# A helical minibinder against the terminase small subunit

The starting design is a 93-residue minibinder that lays its first two helices against a largely helical surface of the terminase small subunit.

Target sequence: MARATEKKTAAAKKAAPKKKELTKEEQIKKEQRRLRGIFKDLDANKKKLVTPLIDKAAFMSIELDELQKVLEHDGWISEYKNGENQYGTKRSPEADTYIALSKNYAAVIKQLVDLVPEPKRKASRLAALRDE

Starting binder sequence: DDEEAEETVTSLVLSALDKAIEKGSPVLFELFLEAIRRTLGPAVPEALERYGINPESFGEGAPAKLKAVAEDPSLPELVRRHFAGLYEKALAQ

The predicted pose of the binder on its target:
Amino acid sequence: MARATEKKTAAAKKAAPKKKELTKEEQIKKEQRRLRGIFKDLDANKKKLVTPLIDKAAFMSIELDELQKVLEHDGWISEYKNGENQYGTKRSPEADTYIALSKNYAAVIKQLVDLVPEPKRKASRLAALRDE
Amino acid sequence: DDEEAEETVTSLVLSALDKAIEKGSPVLFELFLEAIRRTLGPAVPEALERYGINPESFGEGAPAKLKAVAEDPSLPELVRRHFAGLYEKALAQ
């Protein structure tokens, strides 16, 4: 049996990956860069269309993350974690905002996905899902 | 009610999944996973990973994996129905 020597990473592993906390603005910029990478091969006209959508999506992503933290701390969201239908009758303004923002974010994500160029006429992307 | 809002969010994000599959794009599939996690929580992404549906292999070995998602009672009904449809497509000639 191969005995892997444990890397001497016990202390450094936990400390080294612990990076400084990013500010909200830094988190948004990081998300913008990531999203731009997904769409980097678009032509110039489509890049004009996606740039404001990317900016919105990055902002909304970070806002949703922040709202989730608030809702976890203040309650409400725990019922929804089970994926069950539930109707907390006492929703906070933050819960209402989270729900509305989720709808807007999902719509922006769909718009971005719809703008990804068609692949070159590849015969069978879905053939792997069919028979054989 | 807000049941309708949840349906709307779910339908929009499932459209992203369909595009990721249609375009064969692992990065679009990852975008789908992130959107689901941010709007509906971790249950669906965790289930997909549990069944081996991930950005590297989301279209491979698929009929059994799709069926497993479609039959997982811990997942929202709209998600289960959507994957049942994908399963039917995978079986069609």
């Amino acid at each position: 049996m191969a005995r892997a020597t444990e890397k001497k990473t016990a202390a450094a592993k936990k400390a080294a990956p612990k990076k400084k906390e990013l500010t909200k603005e830094e988190q948004i910029k990081k998300e913008q860069r990531r999203l731009r990478g997904i769409f980097k091969d678009l032509d110039a006209n489509k890049k004009k269309l996606v740039t404001p959508l990317i900016d919105k999506a990055a902002f909304m992503s970070i806002e949703l993350d922040e709202l989730q933290k608030v809702l976890e701390h203040d309650g409400w969201i725990s019922e929804y974690k089970n994926g069950e239908n539930q109707y907390g009758t006492k929703r906070s303004p933050e819960a209402d905002t989270y729900i509305a923002l989720s709808k807007n974010y999902a719509a922006v994500i769909k718009q971005l996905v719809d703008l990804v160029p068609e692949p070159k006429r590849k015969a069978s992307r879905l053939a792997a899902l069919r028979d054989e | 009610d807000d049941e309708e809002a949840e349906e709307t969010v779910t339908s929009l994000v499932l459209s992203a999944l369909d595009k990721a599959i249609e375009k064969g794009s692992p990065v679009l599939f990852e975008l789908f996973l992130e959107a689901i996690r941010r709007t509906l929580g971790p249950a669906v992404p965790e289930a997909l990973e549990r069944y081996g549906i991930n950005p590297e292999s989301f279209g491979e070995g698929a009929p059994a994996k799709l069926k497993a998602v479609a039959e997982d009672p811990s997942l929202p009904e709209l998600v289960r129905r959507h994957f049942a449809g994908l399963y039917e497509k995978a079986l069609a000639q």

On binder helix 1, Thr8, Val9, Leu12, Ser15, Lys19 and Lys23 follow the target from Ser102 to Val116, while Asp2 pairs with target Arg91. Helix 2 sets Val27, Leu28, Leu31 and Ala35 against a hydrophobic patch made of target Ile38, Ile109, Val113 and Val116. Further along, binder Arg38 and Thr39 meet target Tyr105, the arginine also forming salt bridges with target Glu31 and Asp65.

All structures and binding outcomes here are computed, and none has been tested by experiment.

## 1. Lys19Arg

Lys19Arg improves predicted binding. The lysine on helix 1 simply rests against target Val113; arginine keeps that contact and adds a salt bridge to target Asp114. Its longer reach probably accounts for the gain, though the backbone of binder Thr39 also picks up a hydrogen bond to target Tyr98. This mutant becomes the working design.

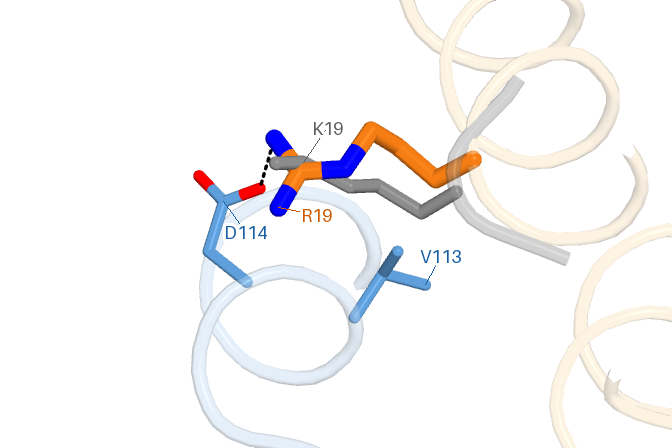
Lys19Arg beside target Val113 and Asp114, with the old side chain gray, the new one orange and target residues blue. Here and below, any dashes link polar atoms that lie close in one sampled model; the text goes by what most predictions agree on, which may be fewer bonds.

## 2. Thr39Val

From what the model says, Thr39Val likely diminishes binding a great deal. Threonine on helix 2 touches target Ser102 and Tyr105, and its backbone bonds to target Tyr98. Valine keeps only Tyr105, and the binder shifts, losing its backbone hydrogen bonds to target Gln68. The side chains are similar in size, which suggests that the hydroxyl helps seat this end of the helix.

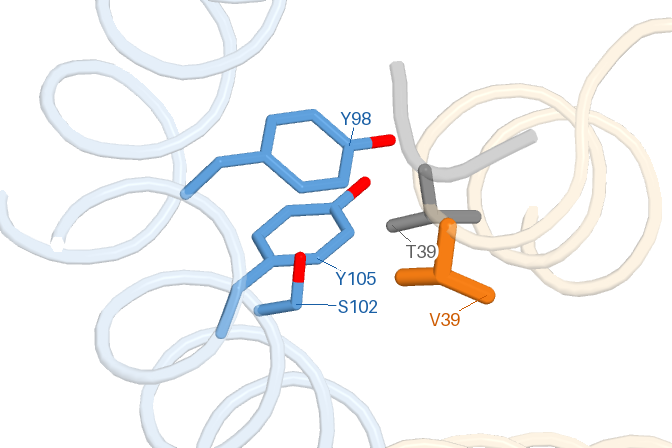
Thr39Val with target Tyr98, Ser102 and Tyr105.

## 3. Gly41Tyr

Introducing Gly41Tyr into the binder sharply decreases its predicted affinity. This loop glycine only grazes target Gln68, and tyrosine does no more than brush target Trp76. Meanwhile binder Ala35 loses target Tyr105, and binder Thr39 its bond to target Tyr98. The turn after helix 2 may need a backbone shape that glycine adopts more easily.

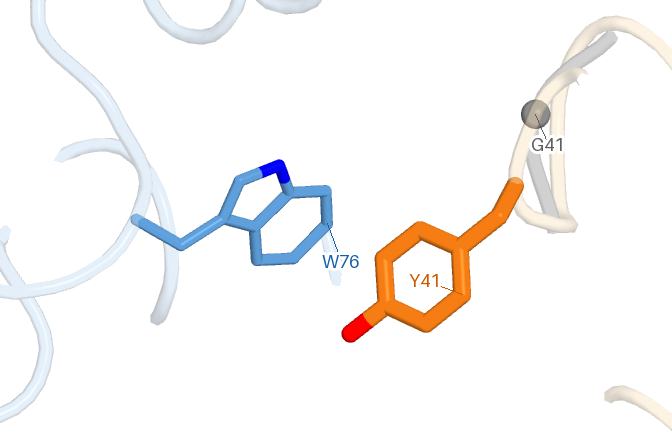
Gly41Tyr near target Trp76, with the old binder laid onto the new pose.

## 4. Glu6Lys + Arg37Tyr

The computed verdict on Glu6Lys + Arg37Tyr is much worse binding. Binder Glu6 has no lasting target contact, whereas binder Arg37 forms a salt bridge with target Asp65 and a backbone hydrogen bond with target Gln68. The mutant cannot be placed reliably on the target. Losing the arginine is a plausible cause, but the charge reversal on helix 1 could also contribute.

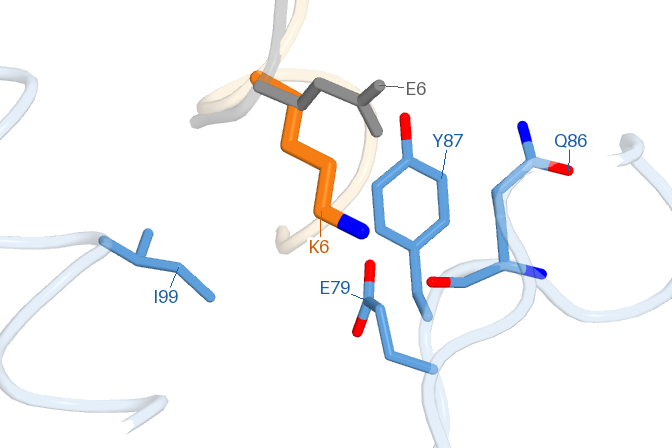
Glu6Lys laid onto the earlier design's pose, with target Glu79, Gln86, Tyr87 and Ile99.

## 5. Leu12Asp + Leu31Tyr

After Leu12Asp + Leu31Tyr, modelled binding deteriorates. Binder Leu12 covers target Ala106 and Ala107, which aspartate abandons for a salt bridge with target Lys110. On helix 2, Tyr31 keeps target Ile38, trades target Phe39 for Leu35 and Ile109, and hydrogen-bonds to target Tyr105. Uncovering the alanines may cost more than the new contacts repay, although the two substitutions cannot be separated.

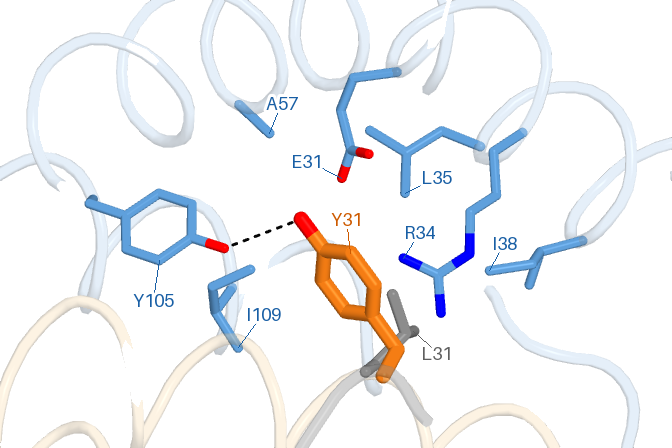
Leu31Tyr among target Leu35, Ile38, Tyr105 and Ile109.

## 6. Arg38Tyr

Consider Arg38Tyr, which is predicted to worsen binding severely. The arginine lies along target Ser61, Leu64 and Tyr105 and pairs with target Glu31 and Asp65. Tyrosine gives up the salt bridges but makes plenty of contact, including hydrogen bonds to target Ser61 and Asp65. The binder moves, however, and its Val9 and Leu12 lose target Ser102 and Ala106 respectively. The rigid ring seems to fit only at the expense of helix 1.

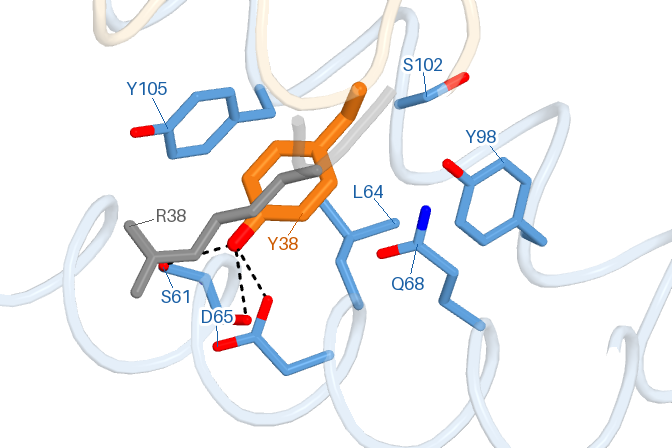
Arg38Tyr with target Ser61, Leu64, Asp65, Tyr98 and Tyr105.

## 7. Val9Gln + Leu28Trp

Val9Gln + Leu28Trp greatly weakens predicted binding. Beforehand, binder Val9 sits against target Ser102 and Lys103, and binder Leu28 against target Val113 and Val116; afterwards there is no trustworthy pose to inspect. A polar group on helix 1 or a bulky indole on helix 2 could each spoil a close fit.

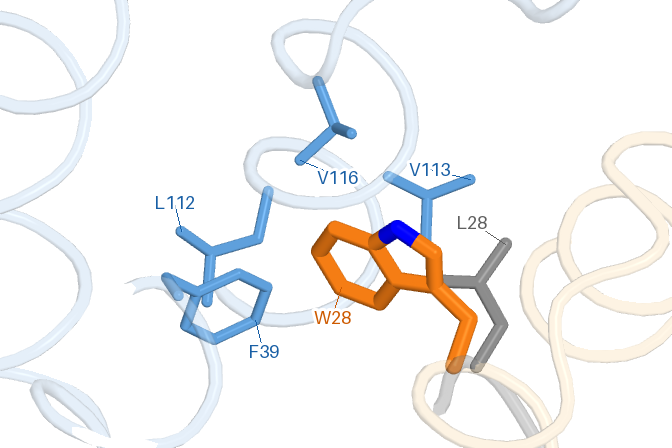
Leu28Trp with target Phe39, Leu112, Val113 and Val116.

## 8. Leu12Ile

According to the model, Leu12Ile likely has little effect on binding. Isoleucine stays on target Ala106 and exchanges target Ala107 for Lys110, while binder Lys23 loses its hydrogen bond to the backbone of target Val113. Either aliphatic shape appears to serve here, and the working design keeps leucine.

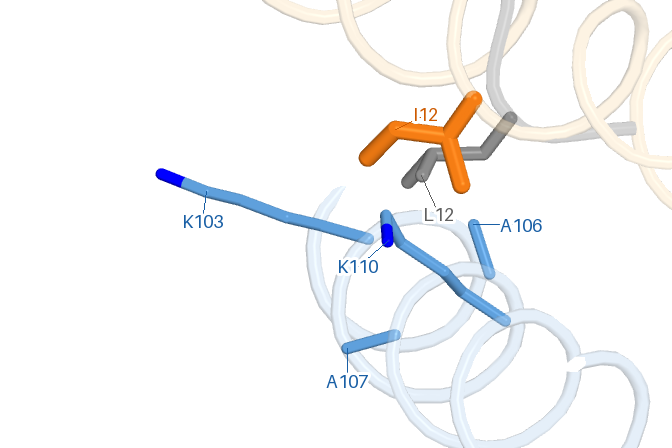
Leu12Ile beside target Lys103, Ala106, Ala107 and Lys110.

## 9. Arg38Leu

Introducing Arg38Leu leaves the expected affinity about the same. Leucine retains the contacts with target Ser61, Leu64 and Tyr105, along with the backbone hydrogen bonds to target Gln68 and Tyr98. The salt bridges go, but so does an unfavorable approach to target Arg34. Set beside the tyrosine mutant, this suggests that filling the site without moving the binder matters more than positive charge. The working design retains arginine.

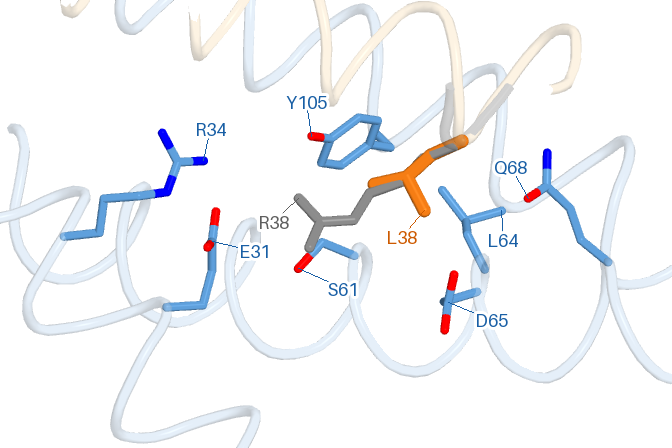
Arg38Leu with target Glu31, Arg34, Ser61, Leu64, Asp65 and Tyr105.

## 10. Val9Ile + Val27Asp

For Val9Ile + Val27Asp, the computed verdict is improved binding. Both positions keep their partners: binder Ile9 meets target Ser102 and Lys103, and binder Asp27 meets target Ile38. Next door, binder Leu28 gains target Phe39. Isoleucine may fill its space better, or aspartate may let helix 2 settle differently, but neither is tested alone. Both join Arg19 in the working design.

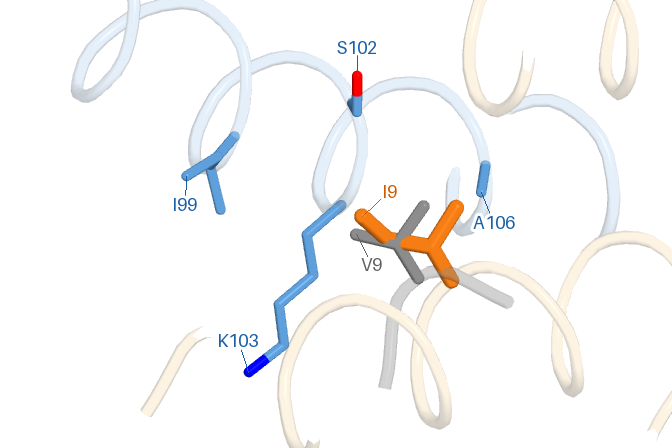
Val9Ile beside target Ile99, Ser102, Lys103 and Ala106.

## 11. Glu3Tyr

Predicted binding after Glu3Tyr remains comparable. Neither side chain holds a steady contact with the target, which probably explains why this spot near the start of helix 1 accepts such different chemistry. Binder Arg19 adds some packing against target Asp114, to no evident benefit, and the substitution is not kept.

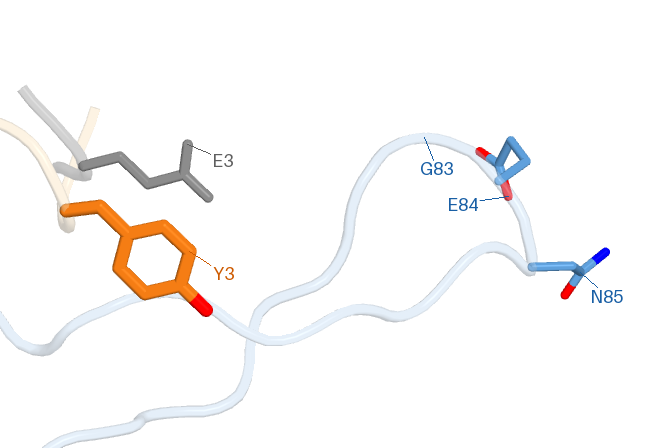
Glu3Tyr with target Gly83, Glu84 and Asn85.

## 12. Asp2Phe

Take Asp2Phe, which tends to worsen binding in the model. The aspartate's salt bridge with target Arg91 gives way to a ring lying against target Arg91 and Ile99. The binder repositions, its Arg37 loses target Asp65, and the backbone hydrogen bonds to target Gln68 break. The charge pair likely holds the binder in register in a way that nonpolar contact cannot.

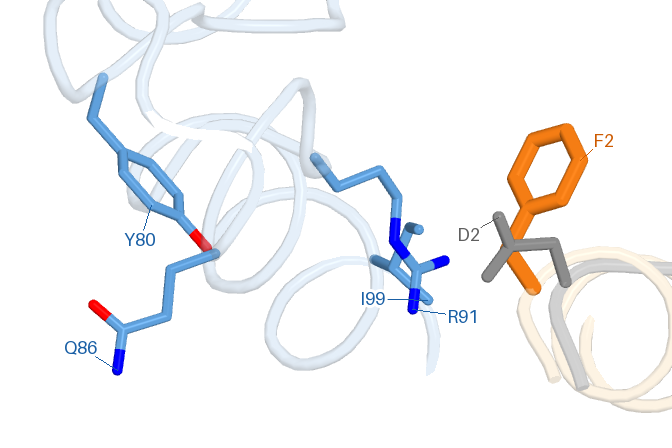
Asp2Phe among target Tyr80, Gln86, Arg91 and Ile99.

## 13. Lys23Asp

Lys23Asp has essentially no effect on predicted binding. The lysine, at the end of helix 1, leans on target Val116 and hydrogen-bonds to its backbone, whereas aspartate merely skims target Val116, Pro117 and Pro119. Binder Leu28 and Leu31 also lose target Phe39. The contacts do not explain why this costs so little. Lysine stays in the working design.

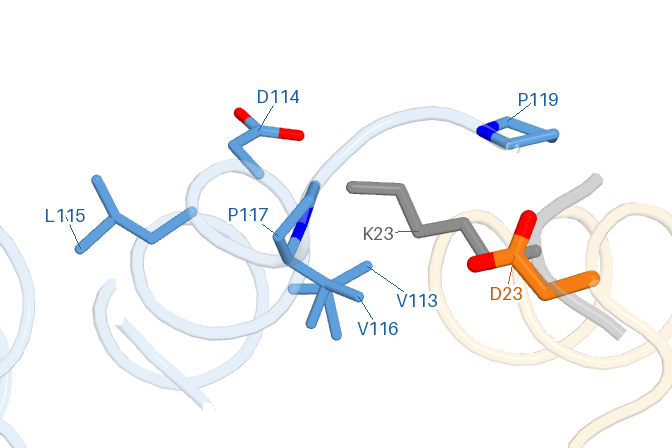
Lys23Asp near target Val116, Pro117 and Pro119.

## 14. Ile9Tyr + Arg38Glu

Going by the model, Ile9Tyr + Arg38Glu likely diminishes binding drastically. No dependable pose emerges, so we can only reason from the old one. Glutamate would face target Glu31 and Asp65, turning attraction into repulsion, and tyrosine would have to fit where isoleucine meets target Ser102 and Lys103. Either or both could be responsible.

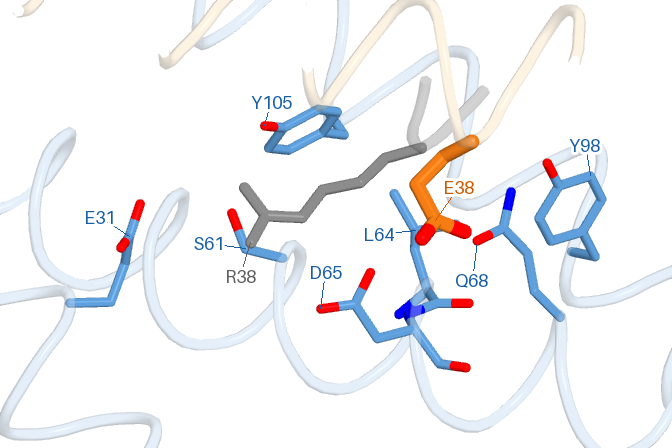
Arg38Glu laid onto the earlier design's pose, with target Glu31, Ser61, Asp65 and Tyr105.

## 15. Leu28Val + Arg37Val

Introducing Leu28Val + Arg37Val into helix 2 decreases computed affinity. Binder Leu28 spans target Phe39, Val113 and Val116, but the shorter valine reaches only Val116. Binder Val37 keeps nothing of the arginine's hold on target Asp65 and Gln68, and neighboring Arg38 loses its polar links to target Glu31 and Ser61. Both ends of the helix give up contacts, so both substitutions may share the cost.

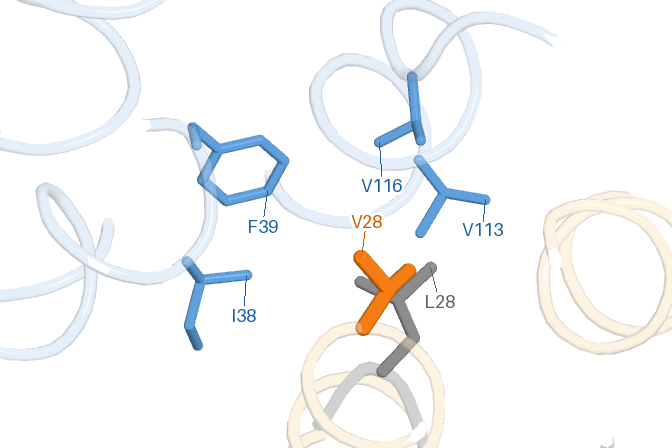
Leu28Val with target Ile38, Phe39, Val113 and Val116.

## 16. Phe32Val

The verdict on Phe32Val is an improvement in predicted binding. The phenylalanine on helix 2 has no persistent target contact, and valine only just reaches target Ile109 and Val113. Binder Ala16 gains target Lys110, yet binder Arg19 loses target Val113, and binder Arg37 lets go of target Asp65 and Gln68. These changes hardly explain the gain; perhaps a smaller side chain lets the helices sit more comfortably. Val32 enters the working design.

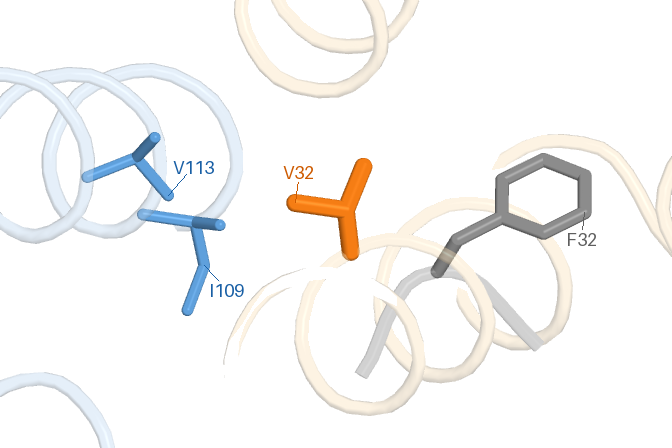
Phe32Val near target Ile109 and Val113.

## 17. Ile9Trp + Lys23Arg

With Ile9Trp + Lys23Arg, modelled binding deteriorates. Tryptophan keeps target Ser102 and Lys103 and extends to target Ile99. Arginine reaches target Pro119 and still bonds to the target backbone at Val116, but drops the lysine's bonds at Val113 and Asp114. Binder Arg19 regains target Val113 and its salt bridge to Asp114, without rescuing the mutant. Since position 23 tolerates aspartate, the bulky tryptophan is the likelier cause, though this pair cannot prove it.

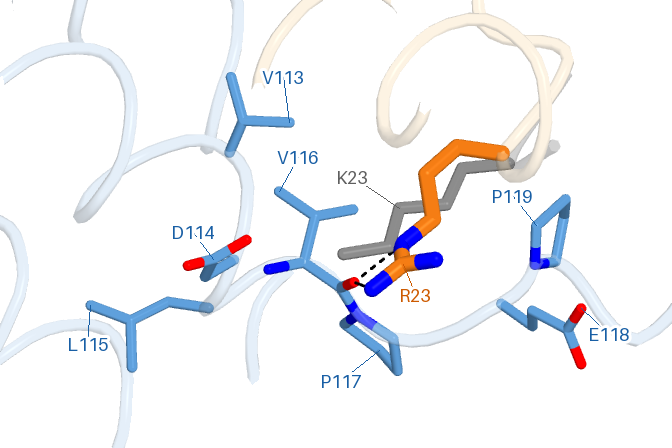
Lys23Arg beside target Val113, Asp114, Val116, Glu118 and Pro119.

## The best design and what the target wants

The best of the series is mutant 16, which carries Val9Ile + Lys19Arg + Val27Asp + Phe32Val and is predicted to bind far better than the start, in a confidently modelled pose.

Final binder sequence: DDEEAEETITSLVLSALDRAIEKGSPDLFELVLEAIRRTLGPAVPEALERYGINPESFGEGAPAKLKAVAEDPSLPELVRRHFAGLYEKALAQ

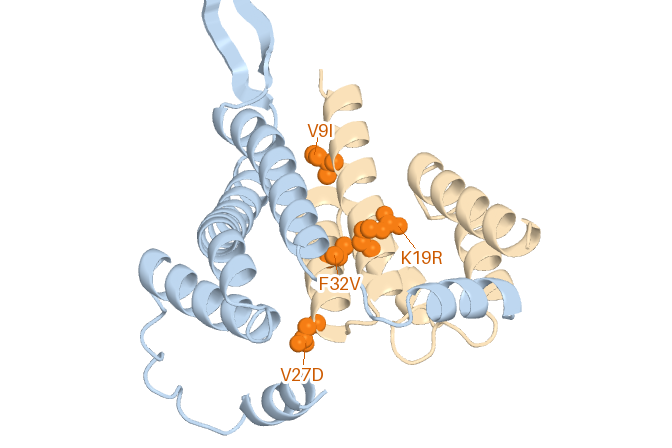
The whole final complex, with the target pale blue, the binder pale orange and side chains that differ from the start as orange spheres.

The predictions favor two helices presenting medium-sized aliphatic side chains. Binder Ile9 and either leucine or isoleucine at 12 follow the target helix from Ser102 to Lys110, while binder Leu28 and Leu31 cover target Phe39, Ile109, Val113 and Val116. Beside that patch, valine is preferred to phenylalanine at binder position 32.

Around target Tyr105, they favor arginine or leucine at binder position 38, threonine at 39 and glycine in the loop at 41. At the edges, binder Asp2 should keep its pairing with target Arg91, and arginine beats lysine at binder position 19, although its salt bridge does not persist in the final complex. Binder positions 3 and 23 appear more forgiving.

The clearest things to avoid are the aromatic replacements at binder positions 2, 38 and 41, and valine at 39. On the weaker evidence of paired substitutions, the predictions also discourage large rings at 9 and 28, a shorter side chain at 28, acids at 12 and 38, and replacing Arg37. On this surface, a side chain that preserves the seating of both helices is expected to serve better than one that merely touches more of the target.